The target is a DUF4326 domain-containing protein from a Caulobacteraceae bacterium, possibly a single domain of it. The binder is a 122-residue nanobody, numbered sequentially rather than by an antibody scheme.

Target sequence: MHDKTTVVHNKKTPYEIYIGRPSKWGNPFKVGIHGKRGECIELYRDWIHQPKQKELFDAAQKELKGKVLGCWCSPNPCHGDVLKEIVDSL

Starting nanobody: QVQLVESGGGSVQPGGSLRLSCVVSGYISDIIEIGWFRQVPGKGLEWVSGILGFNGRTYYADSVKGRFTISQDNAKNTVYLQMNSLKPEDTAMYYCAADSYENLGPDGYYYWGKGTQVTVSS

Co-folded model of the target and the binder:
């Protein structure tokens, strides 16, 4: 029905795939240690686009396309926005 | 599995220097960050410093900024913590710890070394 991948709050909206820690989709960069939220999101963006992360990048496009993704952060910006960009860029 | 072995601890006078080493083995390509923690007996763990594997960026707790420097030598799979201008309050057991994307814990660092003691006293 829906080709668009969406990000929702895991405690407020039903979701299909959890994308927070400890799942493989979790953002490894930590607010308070590696910077503020925006900085940690940009670290995630830079990291997941490295050649070494090709398997994870390809998995995101295959497994997350058209899915409702659950995280703790929505509606605030989060690494789920990066995953959505990867999937929607097809 | 990742293994971490610390070394380089010892006793020094205030104002002195030490360099800690953390040798990393195992699935090194999975490592996102190597960090240093310390613990004073009877207190909780305190994060000290970290270095990211993919871009080499370094991070420090406010209590050690300007005095401690973290670095890495990828050829030796080793992370260093250069500790200068040491103070008695730096006395602690120092641990290196690692986080990997395959074993992302809800609280961060999954792999831990056994520690190396640093004592700063007159």
């Amino acid at each position: 029905m829906h080709d668009k991948t969406t990000v929702v709050h895991n405690k407020k909206t039903p979701y299909e795939i959890y994308i927070g820690r400890p799942s493989k989709w979790g953002n490894p960069f930590k607010v308070g240690i590696h910077g503020k939220r925006g900085e940690c999101i940009e670290l995630y963006r830079d990291w997941i686009h490295q050649p070494k992360q090709k398997e994870l990048f390809d998995a995101a496009q295959k497994e997350l396309k058209g899915k409702v993704l659950g995280c703790w952060c929505s509606p605030n910006p989060c690494h789920g926005d990066v995953l959505k960009e990867i999937v929607d860029s097809l | 599995q990742v293994q971490l072995v610390e070394s380089g601890g010892g006793s020094v006078q205030p104002g002195g220097s030490l360099r800690l080493s953390c040798v990393v083995s195992g699935y090194i390509s999975d490592i996102i960050e190597i960090g240093w923690f310390r613990q004073v007996p009877g207190k909780g763990l305190e994060w000290v410093s970290g270095i990211l594997g993919f871009n080499g960026r370094t991070y420090y707790a406010d209590s050690v900024k300007g005095r401690f420097t973290i670095s890495q030598d990828n050829a030796k799979n080793t992370v260093y913590l250069q500790m200068n201008s040491l103070k008695p309050e730096d006395t602690a057991m120092y641990y290196c710890a690692a986080d990997s994307y395959e074993n992302l814990g809800p609280d961060g660092y999954y792999y831990w070394g056994k520690g190396t003691q640093v004592t700063v006293s007159s």

The target's site combines loop residues, including Arg21 to Lys24, Pro28 to Lys30, Ile33 and His34, with helical residues such as Leu43, Trp47 and Leu56. All structures and binding effects here are computed, not measured. Each variant alters the binder and is compared with the current lead, initially the starting nanobody.

## Positions 59 and 106

Q: What happens with leucine in place of Tyr59 (CDR2) and histidine in place of Pro106 (CDR3)?

A: Predicted binding is weaker. Tyr59 rests against target His34, while Pro106 grazes target Arg21. The variant cannot be placed reliably, so its contacts are unknown.

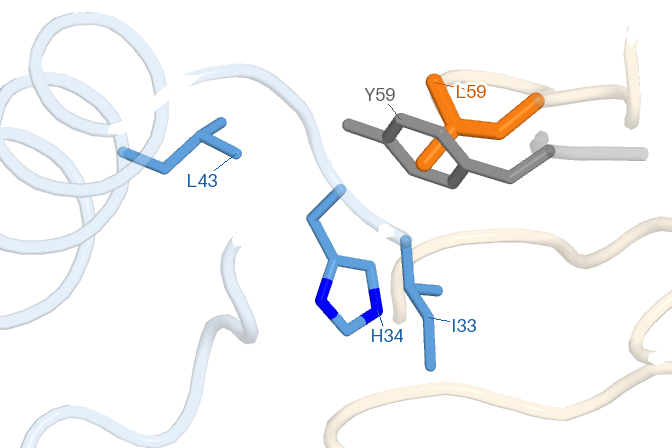
Leucine (orange) in place of Tyr59 (gray), near target Ile33, His34 and Leu43 (blue). The close-ups each come from a single predicted structure, whose polar contacts are dashed; the text follows the consensus of the predictions, so the two can differ.

## Positions 54 and 104

Q: How about arginine in place of Phe54 (CDR2) and phenylalanine in place of Leu104 (CDR3)?

A: The modelled interface deteriorates sharply, leaving no dependable pose. Phe54 nestles among target Phe29, Leu43, Asp46, Trp47 and Gln50, a largely nonpolar patch that may reject a charge. Leu104 meets target Arg21, Gly26 and Pro28, where a ring might not fit.

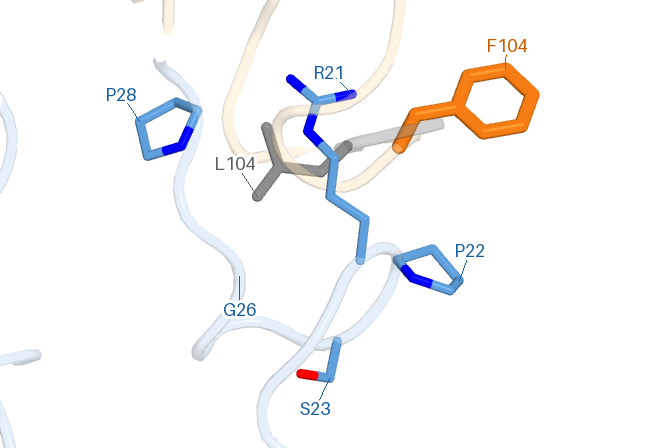
Phenylalanine in place of Leu104, overlaid on the earlier pose near target Arg21, Gly26 and Pro28.

## Position 59

Q: What does glutamine in place of Tyr59 do?

A: Predicted binding is much weaker, and the binder's placement becomes uncertain. Both glutamine and the earlier leucine lack a ring, which suggests that target His34 favors a broad, flat partner.

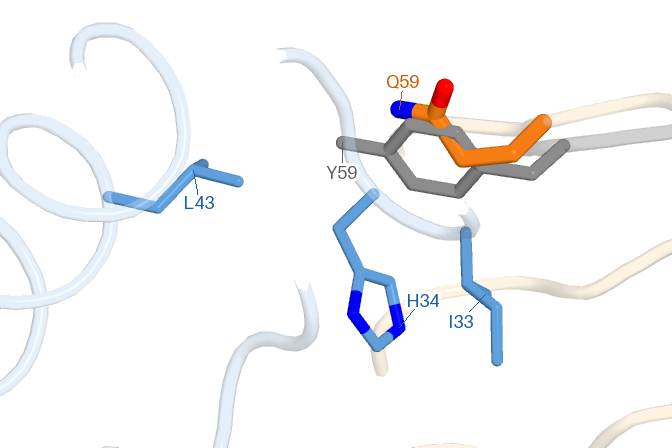
Glutamine in place of Tyr59, near target Ile33, His34 and Leu43.

## Positions 55 and 57

Q: What follows from valine in place of Asn55 and threonine in place of Arg57, both in CDR2?

A: The modelled interface deteriorates greatly. Arg57 lies against target Leu43, which Asn55 only brushes. Short, branched side chains may lose that reach or strain the loop, but there is no trustworthy pose to check.

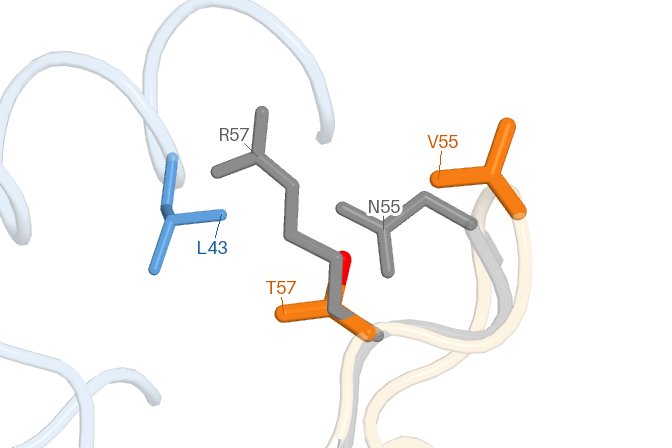
Valine in place of Asn55 and threonine in place of Arg57, overlaid on the earlier pose near target Leu43.

## Positions 54 and 101

Q: What about glutamate in place of Phe54 and phenylalanine in place of Tyr101 (CDR3)?

A: Predicted binding is far weaker, with no settled pose. Position 101 keeps the ring that meets target Trp47, losing only a hydroxyl. Glutamate is the likelier cause, since it brings a negative charge to a nonpolar patch beside target Asp46.

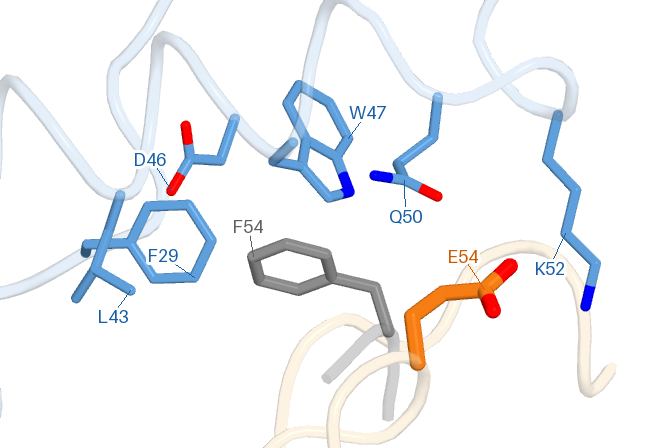
Glutamate in place of Phe54, overlaid on the earlier pose near target Phe29, Leu43, Asp46 and Trp47.

## Positions 32 and 52

Q: What comes of leucine in place of Ile32 (CDR1) and isoleucine in place of Leu52 (CDR2)?

A: The modelled interface deteriorates badly, and no reliable arrangement emerges. Ile32 fits against target Pro28, Phe29 and Trp47, and Leu52 against target Phe29, His34 and Leu43. Only the branching changes, so shape probably matters at one or both positions.

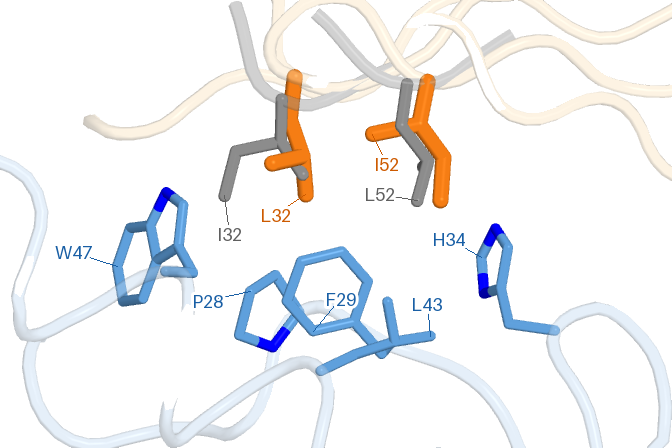
Leucine in place of Ile32 and isoleucine in place of Leu52, near target Pro28, Phe29, Leu43 and Trp47.

## Positions 33 and 101

Q: How does the binder fare with aspartate in place of Glu33 (CDR1) and tryptophan in place of Tyr101?

A: Predicted binding is essentially unchanged, so the current lead stays. Asp33 retains the hydrogen bond to target His34 and adds a salt bridge to target Lys30, which binder Tyr109 now also contacts. Trp101 extends beyond target Trp47 to Leu56. The extra contacts bring no net gain.

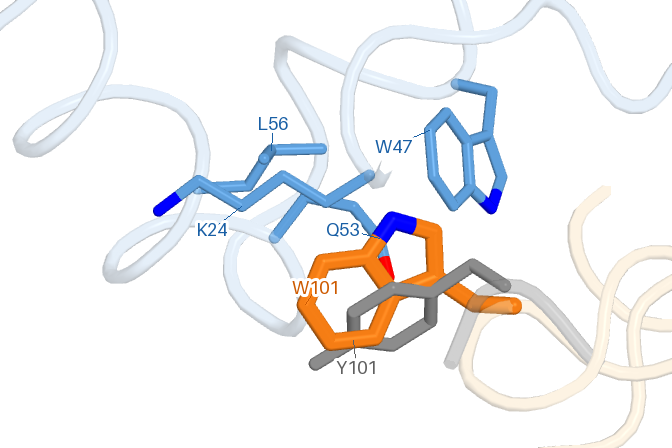
Tryptophan in place of Tyr101, near target Lys24, Trp47 and Leu56.

## Positions 33 and 104

Q: And threonine in place of Glu33, with isoleucine in place of Leu104?

A: Predicted binding is much weaker, and the pose is unresolved. Threonine lacks the acidic group that suits target His34, while isoleucine may fit differently against target Arg21 and Pro28. Either could be responsible.

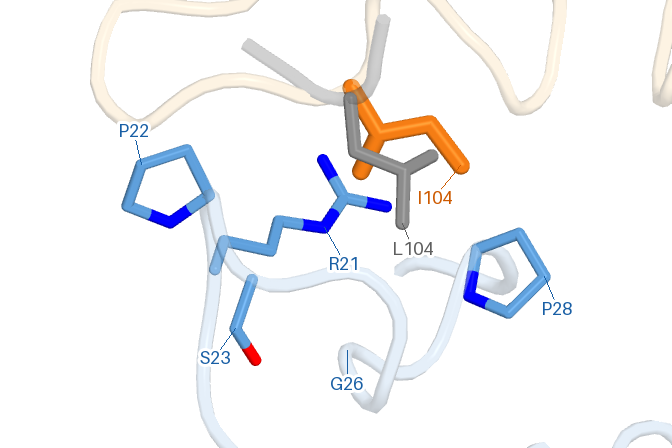
Isoleucine in place of Leu104, near target Arg21, Gly26 and Pro28.

## Positions 101 and 104

Q: What results from tryptophan in place of Tyr101 and serine in place of Leu104?

A: The modelled interface deteriorates, without a credible pose. Tryptophan is tolerated alongside Asp33, so suspicion falls on serine, which offers little nonpolar surface to target Pro28.

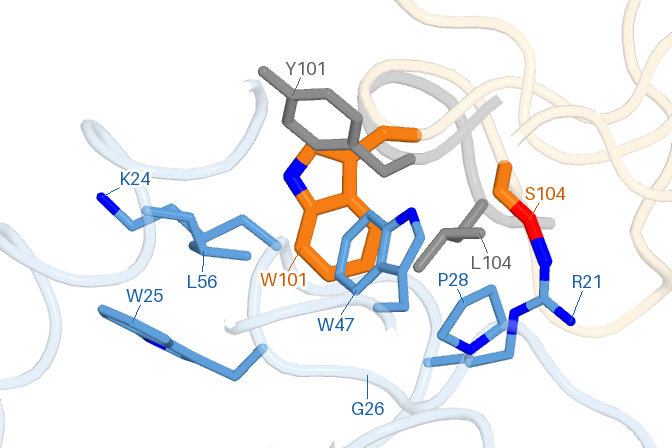
Tryptophan in place of Tyr101 and serine in place of Leu104, near target Arg21, Pro28 and Trp47.

## Positions 105 and 107

Q: What happens with threonine in place of Gly105 and tryptophan in place of Asp107, both in CDR3?

A: Predicted binding is stronger, and this variant becomes the current lead. Thr105 preserves the backbone hydrogen bond to target Arg21. Asp107 skims that arginine, whereas Trp107 has no lasting contact. Binder Pro106 now meets target Pro22, and binder Tyr109 meets target Lys30, suggesting that the loop settles differently.

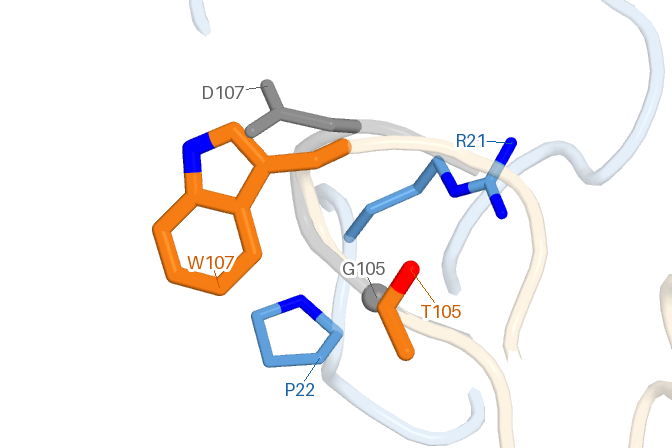
Threonine in place of Gly105 and tryptophan in place of Asp107, near target Arg21 and Pro22.

## Position 101

Q: What does histidine in place of Tyr101 do?

A: The modelled interface improves, and histidine is carried forward. In the current lead, Tyr101 hydrogen-bonds to the backbone of target Lys24 and Gly26 and touches target Lys24, Pro28, Trp47 and Leu56. His101 keeps all but the Gly26 and Pro28 contacts. The smaller ring may fit more comfortably, though contacts alone do not explain the gain.

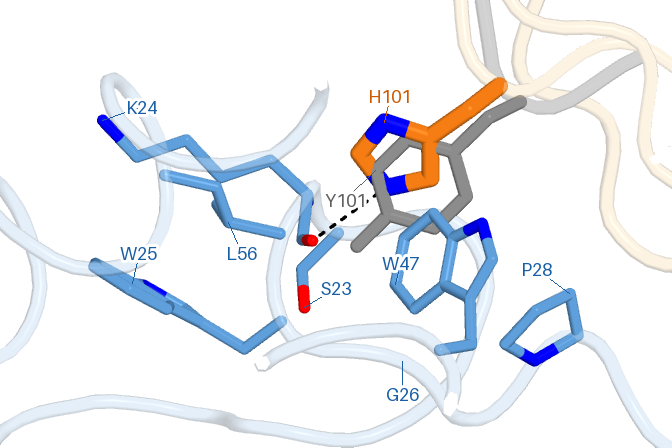
Histidine in place of Tyr101, near target Lys24, Trp47 and Leu56.

## Positions 52 and 109

Q: How about glycine in place of Leu52 and tryptophan in place of Tyr109 (CDR3)?

A: Predicted binding is far weaker, and the binder cannot be positioned with confidence. Glycine removes the side chain covering target Phe29 and Leu43. Tyr109 only lightly touches target Lys30 and His34 here, so the missing leucine seems the likelier cause.

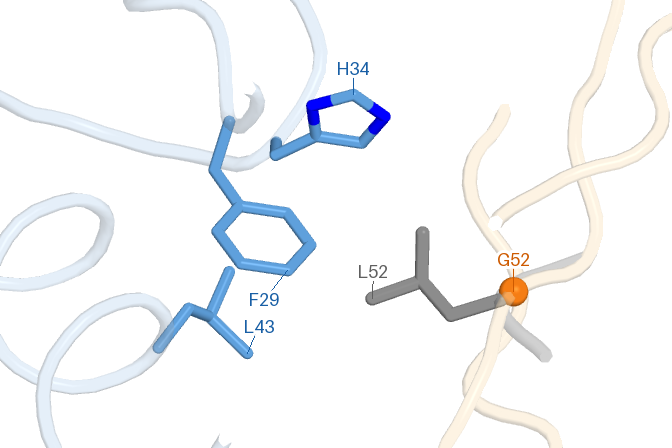
Glycine in place of Leu52, overlaid on the earlier pose near target Phe29, His34 and Leu43.

## Positions 52 and 109, polar residues

Q: What about asparagine in place of Leu52 and aspartate in place of Tyr109?

A: The modelled interface deteriorates severely, with no dependable pose. Asparagine is near leucine's size but polar, probably a poor match for target Phe29 and Leu43. Any attraction between Asp109 and target Lys30 fails to compensate.

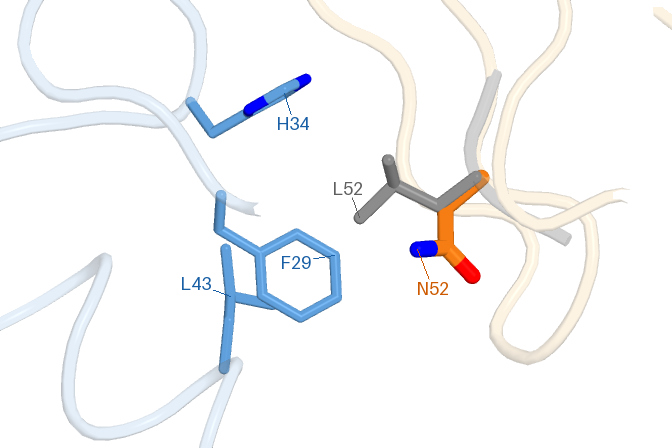
Asparagine in place of Leu52, overlaid on the earlier pose near target Phe29, His34 and Leu43.

## Position 53

Q: What follows from tryptophan in place of Gly53 (CDR2)?

A: Predicted binding is much weaker. Neither residue holds a contact with the target, yet binder Pro106 loses target Pro22. The effect is presumably indirect, with bulk perhaps distorting the loop between binder Leu52 and Phe54.

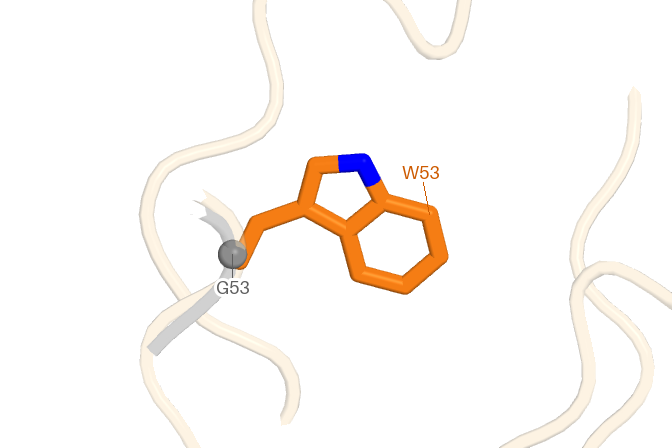
Tryptophan in place of Gly53, with no target residue close enough to draw.

## Positions 56 and 103

Q: What comes of arginine in place of Gly56 (CDR2) and isoleucine in place of Asn103 (CDR3)?

A: Predicted binding is stronger, and both substitutions join the current lead. Neither position touches the target consistently, before or after, so contacts do not explain the result.

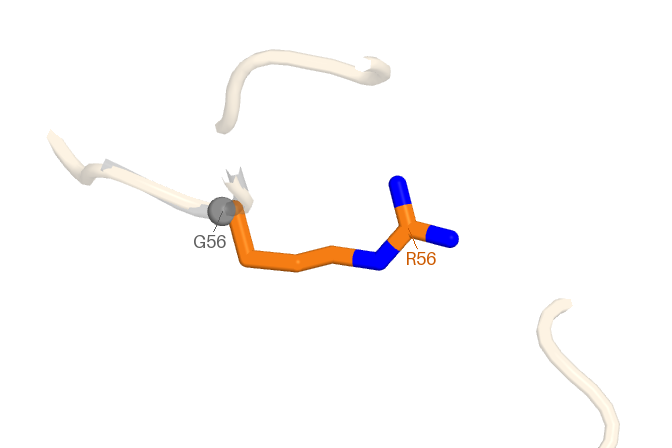
Arginine in place of Gly56, with no target residue close enough to draw.

## Positions 104 and 105

Q: And asparagine in place of Leu104, with valine in place of Thr105?

A: The modelled interface deteriorates greatly. In the current lead, Leu104 leans on target Pro22 and Lys24, and Thr105 grazes target Arg21 and Pro22. Neither replacement keeps a stable contact. Binder Asp30, Pro106 and Tyr109 also lose target Gln53, Pro22 and Lys30, respectively, suggesting a wider loosening.

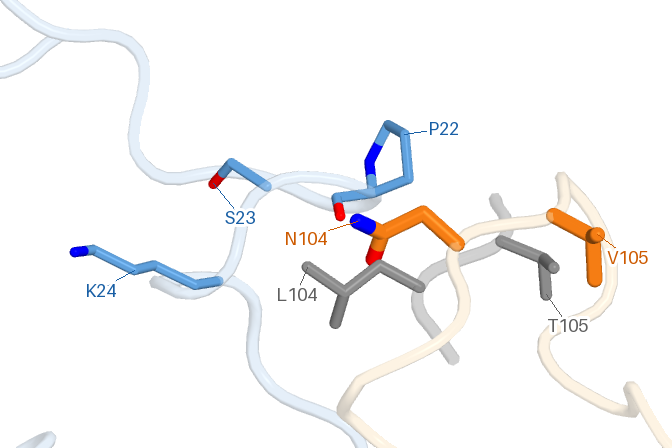
Asparagine in place of Leu104 and valine in place of Thr105, near target Pro22, Ser23 and Lys24.

## Positions 59 and 106, polar residues

Q: What results from arginine in place of Tyr59 and threonine in place of Pro106?

A: Predicted binding is far weaker. Arg59 still meets target His34 and adds a hydrogen bond to the backbone of target Ile33. Position 106 gives up target Pro22 and, like Thr105, forms a backbone hydrogen bond to target Arg21. Binder Leu104 shifts from target Lys24 to Gly26 and Pro28, while binder Asp30 and Leu52 lose target Gln53 and Leu43. The new bonds apparently cannot offset these losses.

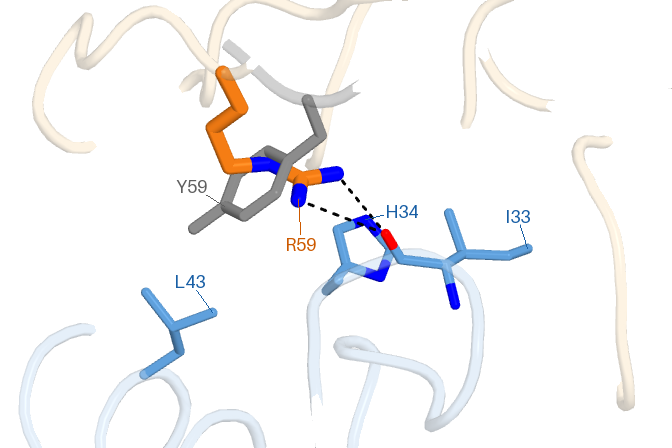
Arginine in place of Tyr59, near target Ile33, His34 and Leu43.

## Position 104

Q: What does aspartate in place of Leu104 do?

A: The modelled interface deteriorates sharply. Asp104 keeps neither of leucine's contacts with target Pro22 and Lys24. Binder His101 and Tyr109 lose their packing against target Lys24 and Lys30, while binder Ile103 and Trp107 pick up target Glu55 and Pro28. Despite the nearby lysine, this spot seems to need leucine's nonpolar shape.

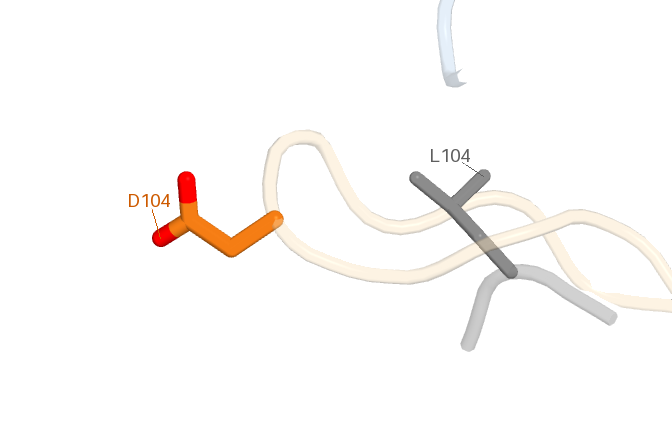
Aspartate in place of Leu104, with the old binder overlaid on the new pose and no target residue close enough to draw.

## What the predictions favor

The best design carries Arg56, His101, Ile103, Thr105 and Trp107. Its predicted binding is far stronger than the starting nanobody's, and its interface is modelled with confidence.

Final sequence: QVQLVESGGGSVQPGGSLRLSCVVSGYISDIIEIGWFRQVPGKGLEWVSGILGFNRRTYYADSVKGRFTISQDNAKNTVYLQMNSLKPEDTAMYYCAADSHEILTPWGYYYWGKGTQVTVSS

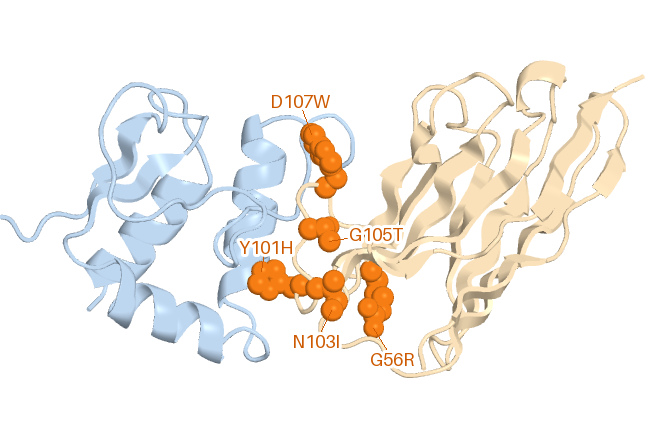
The final complex, with the target pale blue, the binder pale orange and side chains differing from the start as orange spheres.

The predictions favor a nonpolar core of binder Ile32, Leu52 and Phe54 over target Pro28, Phe29, Leu43 and Trp47, although these positions are tested only in paired substitutions. Target His34 suits an aromatic ring at binder position 59 and an acidic hydrogen-bond partner at 33. Binder Asp30 hydrogen-bonds to target Gln53, and the framework's Trp47 covers target Ile33.

In CDR3, the models favor a compact polar ring at 101 between target Lys24 and Trp47, with Leu104 and Pro106 against target Pro22. Binder Asp99 forms a salt bridge with target Lys30, which binder Tyr109 also flanks.

The predictions argue against charge or altered branching in the core, bulk at 53, and replacing Tyr59 or Leu104, even when a substitution offers a new hydrogen bond or a complementary charge.